# Designing a minibinder against DNA polymerase III subunit chi

The surface covered here belongs to DNA polymerase III subunit chi from Burkholderiales. It consists mostly of loops, flanked by a helix and a short stretch of strand, and it mixes aromatic rings, alanines and prolines with acidic side chains. A 71-residue minibinder lies across it with two helices. All structures and binding effects below are predictions drawn from modelled interfaces, and none is measured.

Target sequence: MTLHVSFYSDAADPLHFACRLIRRALASGKPVGVCVDAAQATRLDELLWSFDAAEFIPHRRWDGATAPAPGEVLLVDDAARLPHRGLLLNLRDDMPSDALAFERVLEVIGQAPERVQAGRARYRVYQQSGAKLDHFSAAG

Starting design: MNKREIKKLEKKIKRLMKKFYKFLYEFFLNPDMDEEEKEKIVDRFTKRVDKKLAKLIAQMIKVMEEEEEER

Each trial mutates the running best, initially the starting design, and is compared with it.

## Trial 1: Leu16→Ile

With Leu16→Ile applied, binding to the target is predicted to be reduced. Both side chains rest against target Ala54 from the binder's first helix. Elsewhere, binder Leu56 loses target Ala53, while binder Glu26 and Met33 reach target Pro70 and Thr66. Isoleucine branches closer to the backbone and may shift the helix, but the contacts do not clearly explain the loss. Leucine stays.

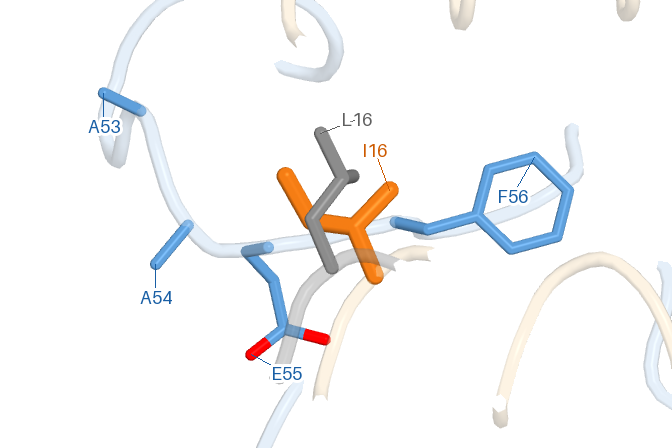
Leu16→Ile beside target Ala54 and Phe56, with the old side chain gray, the new one orange and target residues blue. Throughout, dashed lines are the polar contacts of just the one model drawn; a bond that most other predictions lack is treated as absent in the text.

## Trial 2: Arg15→Lys, Met33→Gln, Phe45→Arg

Relative to the running best, Arg15→Lys, Met33→Gln and Phe45→Arg seem to strongly disfavor predicted complex formation. The variant cannot be placed reliably on the target. Binder Arg15 and Met33 only graze the surface, whereas Phe45, in the second helix, sits among target Trp49, Phe56, Pro58 and Glu72. A charge in this largely nonpolar site is the likeliest cause, though it is not tested alone. None is kept.

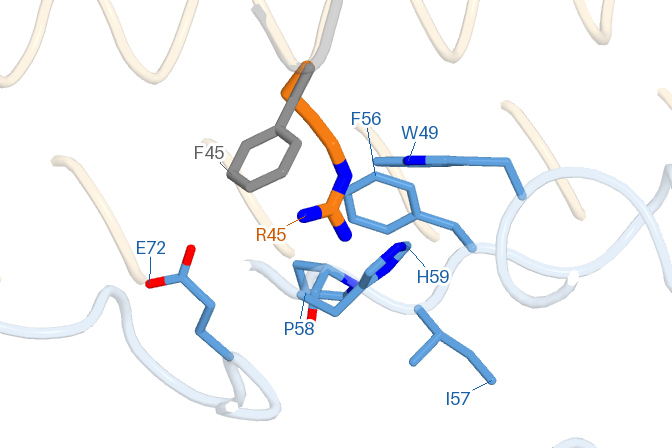
Phe45→Arg, laid onto the earlier design's pose, near target Trp49, Phe56, Pro58 and Glu72.

## Trial 3: Lys12→Ala

According to the prediction, the Lys12→Ala variant binds about as well as the running best. The lysine, in the first helix, leans on target Ala54, which alanine only just reaches. The long chain and its charge apparently add little here. The running best is unchanged.

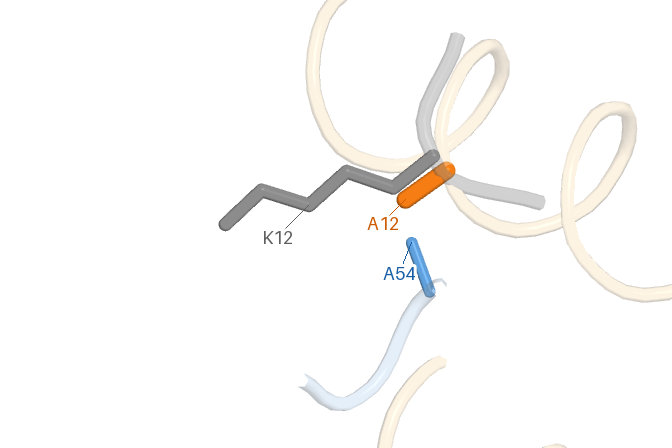
Lys12→Ala next to target Ala54.

## Trial 4: Arg48→Phe, Lys52→Arg

With Arg48→Phe and Lys52→Arg applied, predicted binding is greatly reduced, and no dependable pose emerges. In the running best, binder Arg48 lies against target Trp49 and forms a salt bridge with Glu46. Binder Lys52, one helical turn away, hydrogen-bonds to the backbone of target Trp49, Asp52, Ala53 and Glu55. Arginine keeps the charge, but its broad, flat tip may not fit where a compact ammonium group does. Either mutation could be responsible, and both are dropped.

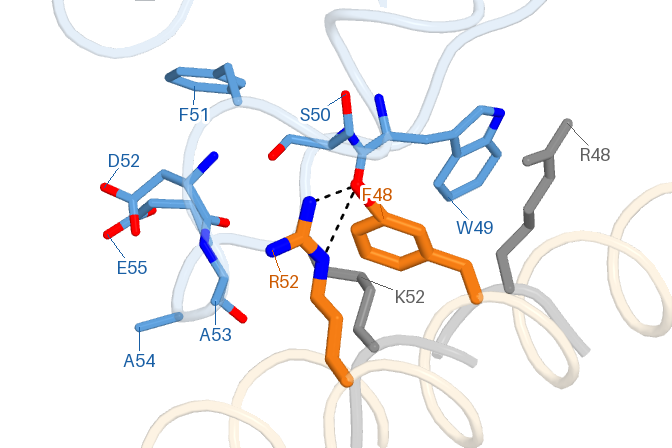
Arg48→Phe and Lys52→Arg beside target Trp49, Asp52, Ala53 and Glu55.

## Trial 5: Arg15→Tyr, Arg44→Gly, Arg48→Gln

Relative to the running best, Arg15→Tyr, Arg44→Gly and Arg48→Gln seem to leave predicted complex formation unaffected. Binder Tyr15 gains a hydrogen bond to target Glu55. Gly44 gives up a salt bridge with target Glu72, but also removes a positive charge near target Arg60. Gln48 stays against target Trp49 without the bridge to Glu46. Gains and losses may cancel, yet neither salt bridge appears indispensable. The set is not adopted.

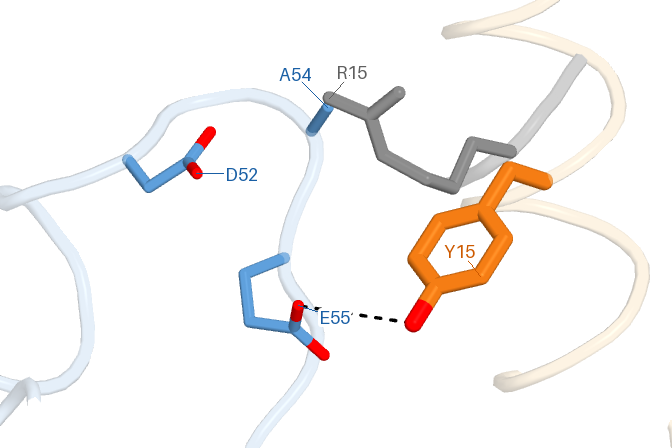
Arg15→Tyr near target Asp52, Ala54 and Glu55.

## Trial 6: Arg48→Phe

According to the prediction, the Arg48→Phe variant binds far worse than the running best. It has no reliable placement, so this mutation is enough to account for trial 4, and the effect of Lys52→Arg remains unknown. Since the glutamine variant does without the bridge to target Glu46, lost charge is an unlikely full explanation. The space beside target Trp49 probably suits a flexible, polar-tipped chain better than a rigid ring. Arginine stays.

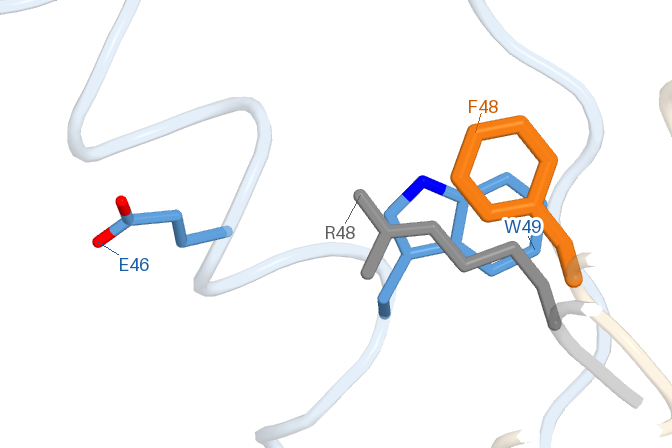
Arg48→Phe beside target Glu46 and Trp49.

## Trial 7: Lys12→Asp, Val49→Met, Lys52→Ile

With Lys12→Asp, Val49→Met and Lys52→Ile applied, modelled binding falls sharply, and the binder finds no convincing position. Isoleucine cannot supply the hydrogen bonds that binder Lys52 makes to the target backbone. Methionine may also crowd target Phe56, which binder Val49 touches, and Asp12 brings negative charge toward an acidic loop. These effects cannot be separated, and all are discarded.

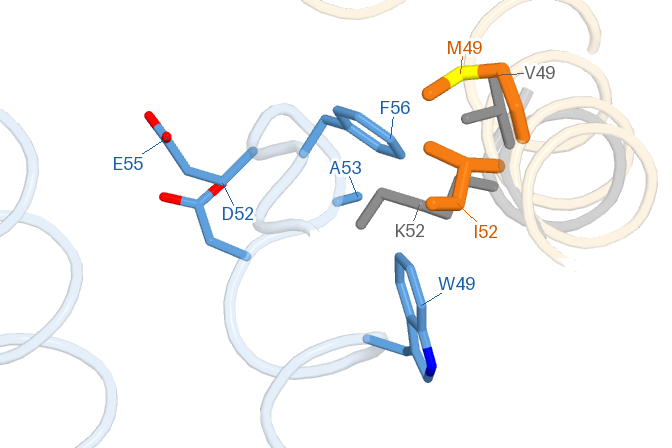
Val49→Met and Lys52→Ile near target Trp49, Asp52, Ala53, Glu55 and Phe56.

## Trial 8: Phe23→Met, Glu26→Tyr, Phe45→Val

Relative to the running best, Phe23→Met, Glu26→Tyr and Phe45→Val seem to weigh heavily against predicted complex formation. No trustworthy pose remains. Binder Phe23 and Phe45 reach target Phe56 and Pro58 from different helices, while Glu26 merely brushes target Pro70. Removing both rings plausibly hollows out the nonpolar center of the interface. The running best stands.

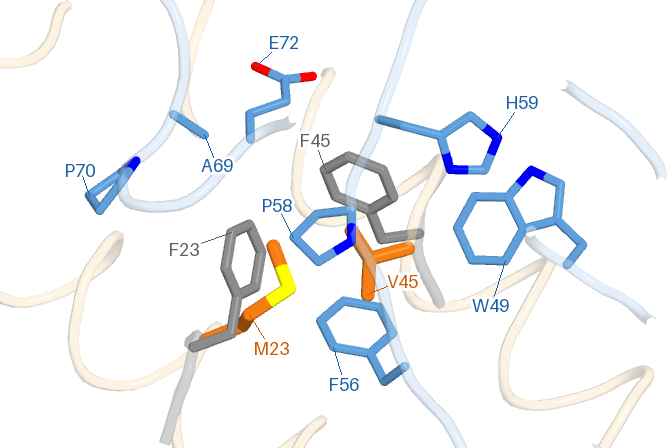
Phe23→Met and Phe45→Val, laid onto the earlier design's pose, around target Trp49, Phe56 and Pro58.

## Trial 9: Arg15→Gln, Asn30→Ser

According to the prediction, the variant with Arg15→Gln and Asn30→Ser binds better than the running best. Binder Arg15 only skims target Asp52 and Ala54, whereas glutamine settles against Ala54. In the binder's loop, Ser30 lightly touches target Pro70, where asparagine has no lasting contact. Shorter side chains may fit these edges more closely, though neither can be credited alone. Both are carried forward.

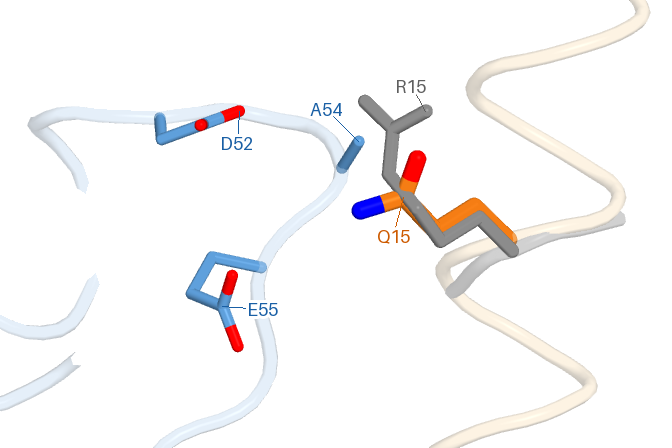
Arg15→Gln near target Asp52, Ala54 and Glu55.

## Trial 10: Phe45→Tyr

With Phe45→Tyr applied, binding is predicted to be enhanced. The ring keeps its contacts with target Trp49, Phe56, Pro58 and Glu72, and the residue now hydrogen-bonds to Glu72 and the backbone of target His59. Burying a hydroxyl is costly unless it finds partners, and here they lie just beyond the nonpolar patch. This probably explains the gain, and Tyr45 joins the running best.

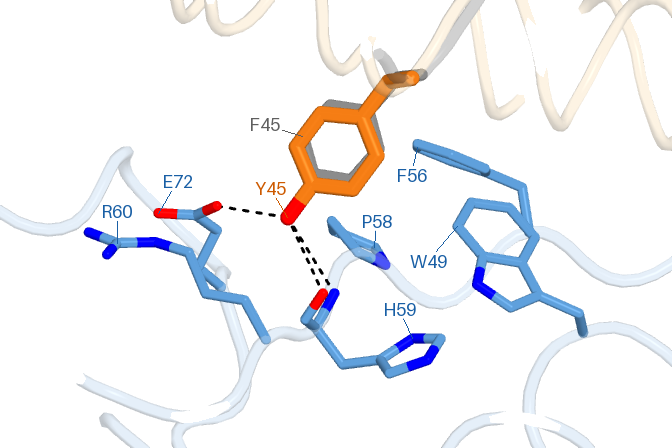
Phe45→Tyr among target Trp49, Phe56, Pro58, His59 and Glu72.

## Trial 11: Phe23→Tyr, Arg44→Leu, Lys52→Gly

Relative to the running best, Phe23→Tyr, Arg44→Leu and Lys52→Gly seem to strongly disfavor the modelled complex. Binder Tyr23 holds target Phe56 and Pro58 but loses Ala69, and Leu44 lets go of target Arg60 and Glu72. Gly52 makes none of the lysine's hydrogen bonds. Binder Gln15 and Lys19 also stop resting on target Ala54 and Glu55, which suggests that losing the lysine loosens the hold on that loop. None is retained.

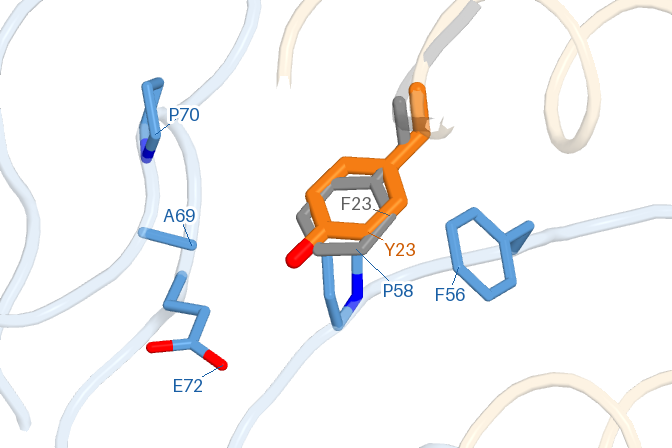
Phe23→Tyr near target Phe56, Pro58 and Ala69.

## Trial 12: Leu16→Trp, Tyr45→Gln, Arg48→Val

According to the prediction, the variant with Leu16→Trp, Tyr45→Gln and Arg48→Val binds much worse than the running best. Its placement is uncertain. Tryptophan may be too bulky against target Ala54, glutamine lacks the ring that spans target Trp49, Phe56 and Pro58, and valine offers little reach along Trp49. Any of these could contribute, and all are dropped.

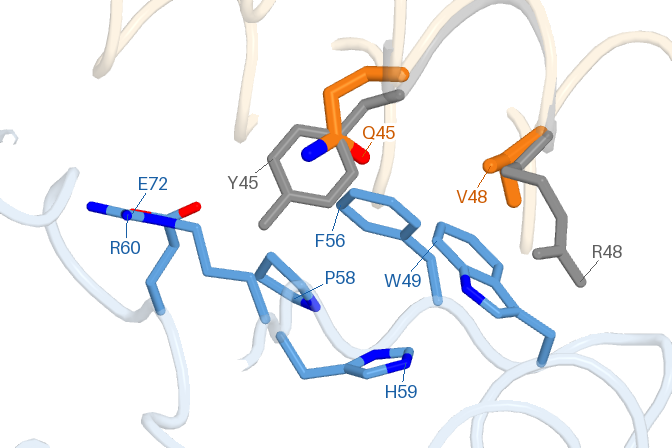
Tyr45→Gln and Arg48→Val, laid onto the earlier design's pose, near target Trp49, Phe56, His59 and Glu72.

## Trial 13: Arg44→Ser, Arg48→Trp, Val49→Ile

With Arg44→Ser, Arg48→Trp and Val49→Ile applied, expected binding is greatly reduced. Binder Trp48 and Ile49 still meet target Trp49 and Phe56 respectively, while Ser44 loses target Arg60 and Glu72. Despite gains at target Thr66 and Ala53, binder Gln15 and Lys19 lose their close fit to Ala54 and Glu55. The larger side chains may displace the binder, consistent with the ring at position 48 in trial 6. The set is discarded.

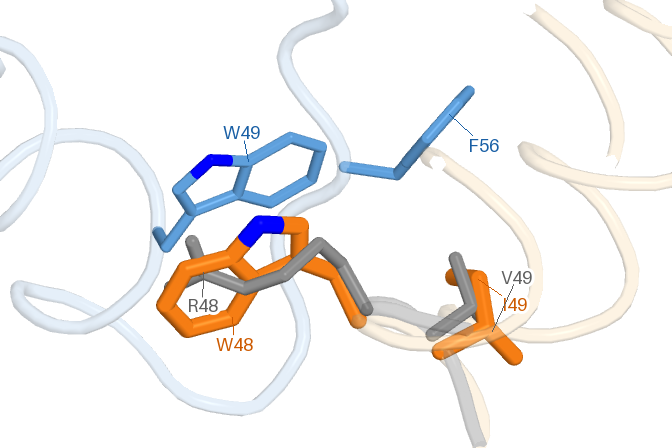
Arg48→Trp and Val49→Ile against target Trp49 and Phe56.

## Trial 14: Arg44→Gln, Lys52→Ala, Leu56→Ala

Relative to the running best, Arg44→Gln, Lys52→Ala and Leu56→Ala seem to make predicted complex formation far less favorable. None of the new side chains stays in touch with the target. The hydrogen bonds of binder Lys52 vanish, as does the contact of binder Leu56 with target Ala53. A new salt bridge from binder Arg48 to target Asp45 does not compensate. Suspicion again falls on losing the lysine, without isolating it. Nothing is carried forward.

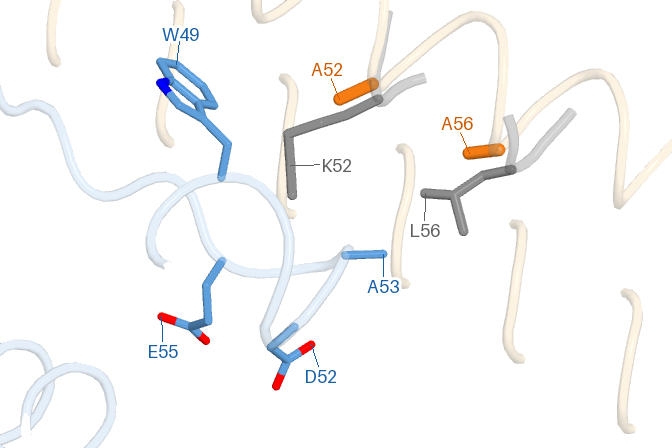
Lys52→Ala and Leu56→Ala near target Trp49, Asp52, Ala53 and Glu55.

## Trial 15: Leu16→Asp

According to the prediction, the Leu16→Asp variant binds far worse than the running best. No credible pose is found. Binder Leu16 covers target Ala54, and their backbones share a hydrogen bond. Aspartate would probably be partly buried there, shedding water close to the acidic target residues Asp52 and Glu55. Leucine stays.

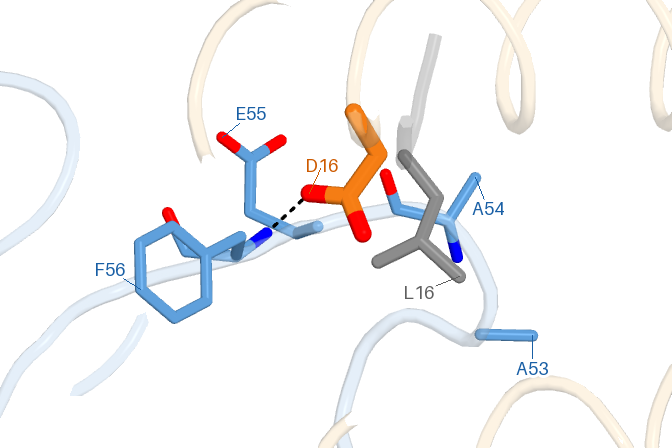
Leu16→Asp beside target Ala54, Glu55 and Phe56.

## Trial 16: Met33→Leu, Arg44→Tyr, Arg48→Lys

With Met33→Leu, Arg44→Tyr and Arg48→Lys applied, predicted binding is enhanced. In the binder's loop, Leu33 sits firmly against target Ala67, which methionine only grazes. Tyr44 lightly touches target Trp49 and His59, giving up the bridge to Glu72 but ending the like-charge pairing with Arg60. Lys48 keeps a flexible chain against target Trp49. Closer loop contact and reduced repulsion may both help, and all three mutations are carried forward.

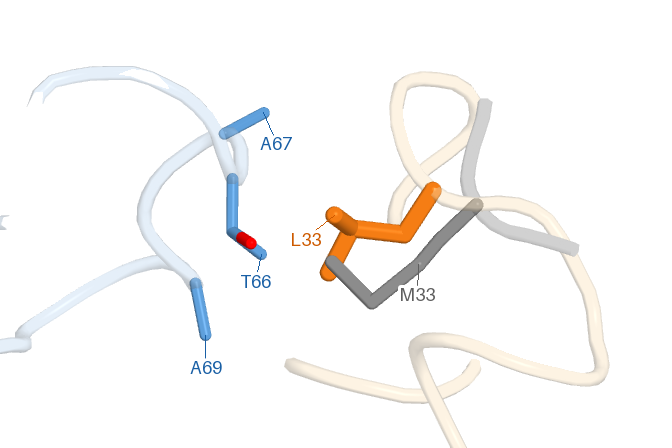
Met33→Leu near target Thr66, Ala67 and Ala69.

## Trial 17: Lys14→Ala

Relative to the running best, Lys14→Ala seems to leave predicted complex formation unaffected. Neither side chain at this first-helix position makes lasting contact with the target, and both suit a helix, so little change is expected. Lysine is retained.

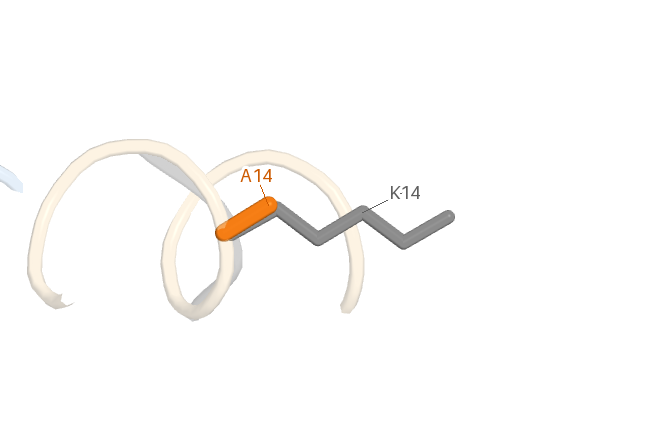
Lys14→Ala, with no target residue close enough to be drawn.

## Trial 18: Lys12→Ala, Leu16→Val, Phe27→Leu

According to the prediction, the variant with Lys12→Ala, Leu16→Val and Phe27→Leu binds better than the running best. Binder Ala12 now meets target Ala53 as well as Ala54. Val16 keeps target Ala54 but loses Phe56, and Leu27 only skims Ala69. Elsewhere, binder Ile41 gains target Thr66 and Ala69, and Tyr44 gains Arg60, while binder Leu56 loses Ala53.

Smaller side chains may let the helices settle differently. Lys12→Ala alone is neutral in the earlier background and Leu16→Ile is unfavorable there, so neither alanine at 12 nor branching at 16 is a sufficient explanation. All three mutations are kept.

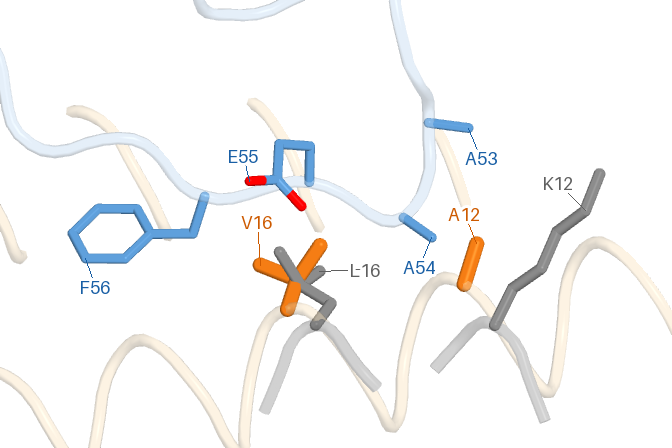
Lys12→Ala and Leu16→Val beside target Ala53, Ala54 and Phe56.

## The final design

The best design overall combines the mutations of trials 9, 10, 16 and 18. Its interface is modelled with confidence, and its predicted binding is far better than that of the starting design.

Final sequence: MNKREIKKLEKAIKQVMKKFYKFLYELFLSPDLDEEEKEKIVDYYTKKVDKKLAKLIAQMIKVMEEEEEER

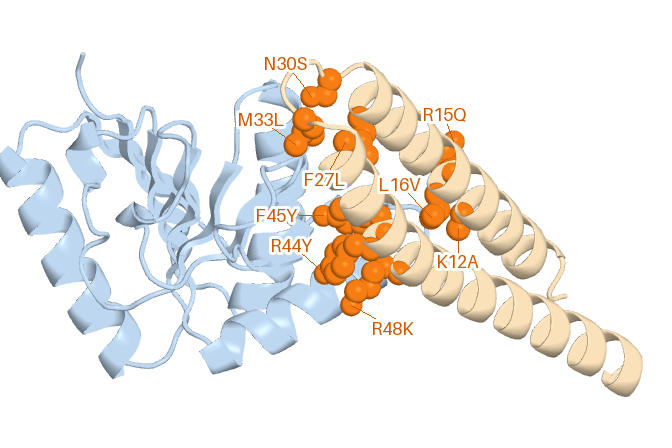
The whole final complex, with the target pale blue, the binder pale orange and side chains that differ from the start as orange spheres.

## What this target wants from a binder

The predictions favor a nonpolar, largely aromatic center over target Trp49, Phe56 and Pro58, supplied by binder Phe20, Phe23, Tyr45 and Val49. Tyrosine is preferred at 45, where it also hydrogen-bonds to target His59 and Glu72. Beside this center, they favor binder Lys52 bonding to the backbone of the target's acidic loop, with Lys19 pairing with target Glu55. Every variant lacking Lys52 is predicted to bind far worse, although each carries other mutations too.

Around target Ala53 and Ala54, the favored combination is modest and uncharged: binder Ala12, Gln15 and Val16. Binder position 48 suits a flexible, polar-tipped chain along target Trp49, and position 44 needs no positive charge near target Arg60. At the far edge, binder Ser30, Leu33 and Ile41 cover the target loop from Thr66 to Pro70.

The clearest things to avoid are aspartate at binder position 16 and phenylalanine at 48, each strongly disfavored alone, followed by isoleucine at 16. On the weaker evidence of combined mutations, the predictions also argue against replacing Lys52, removing the rings at 23 and 45, or enlarging Val49.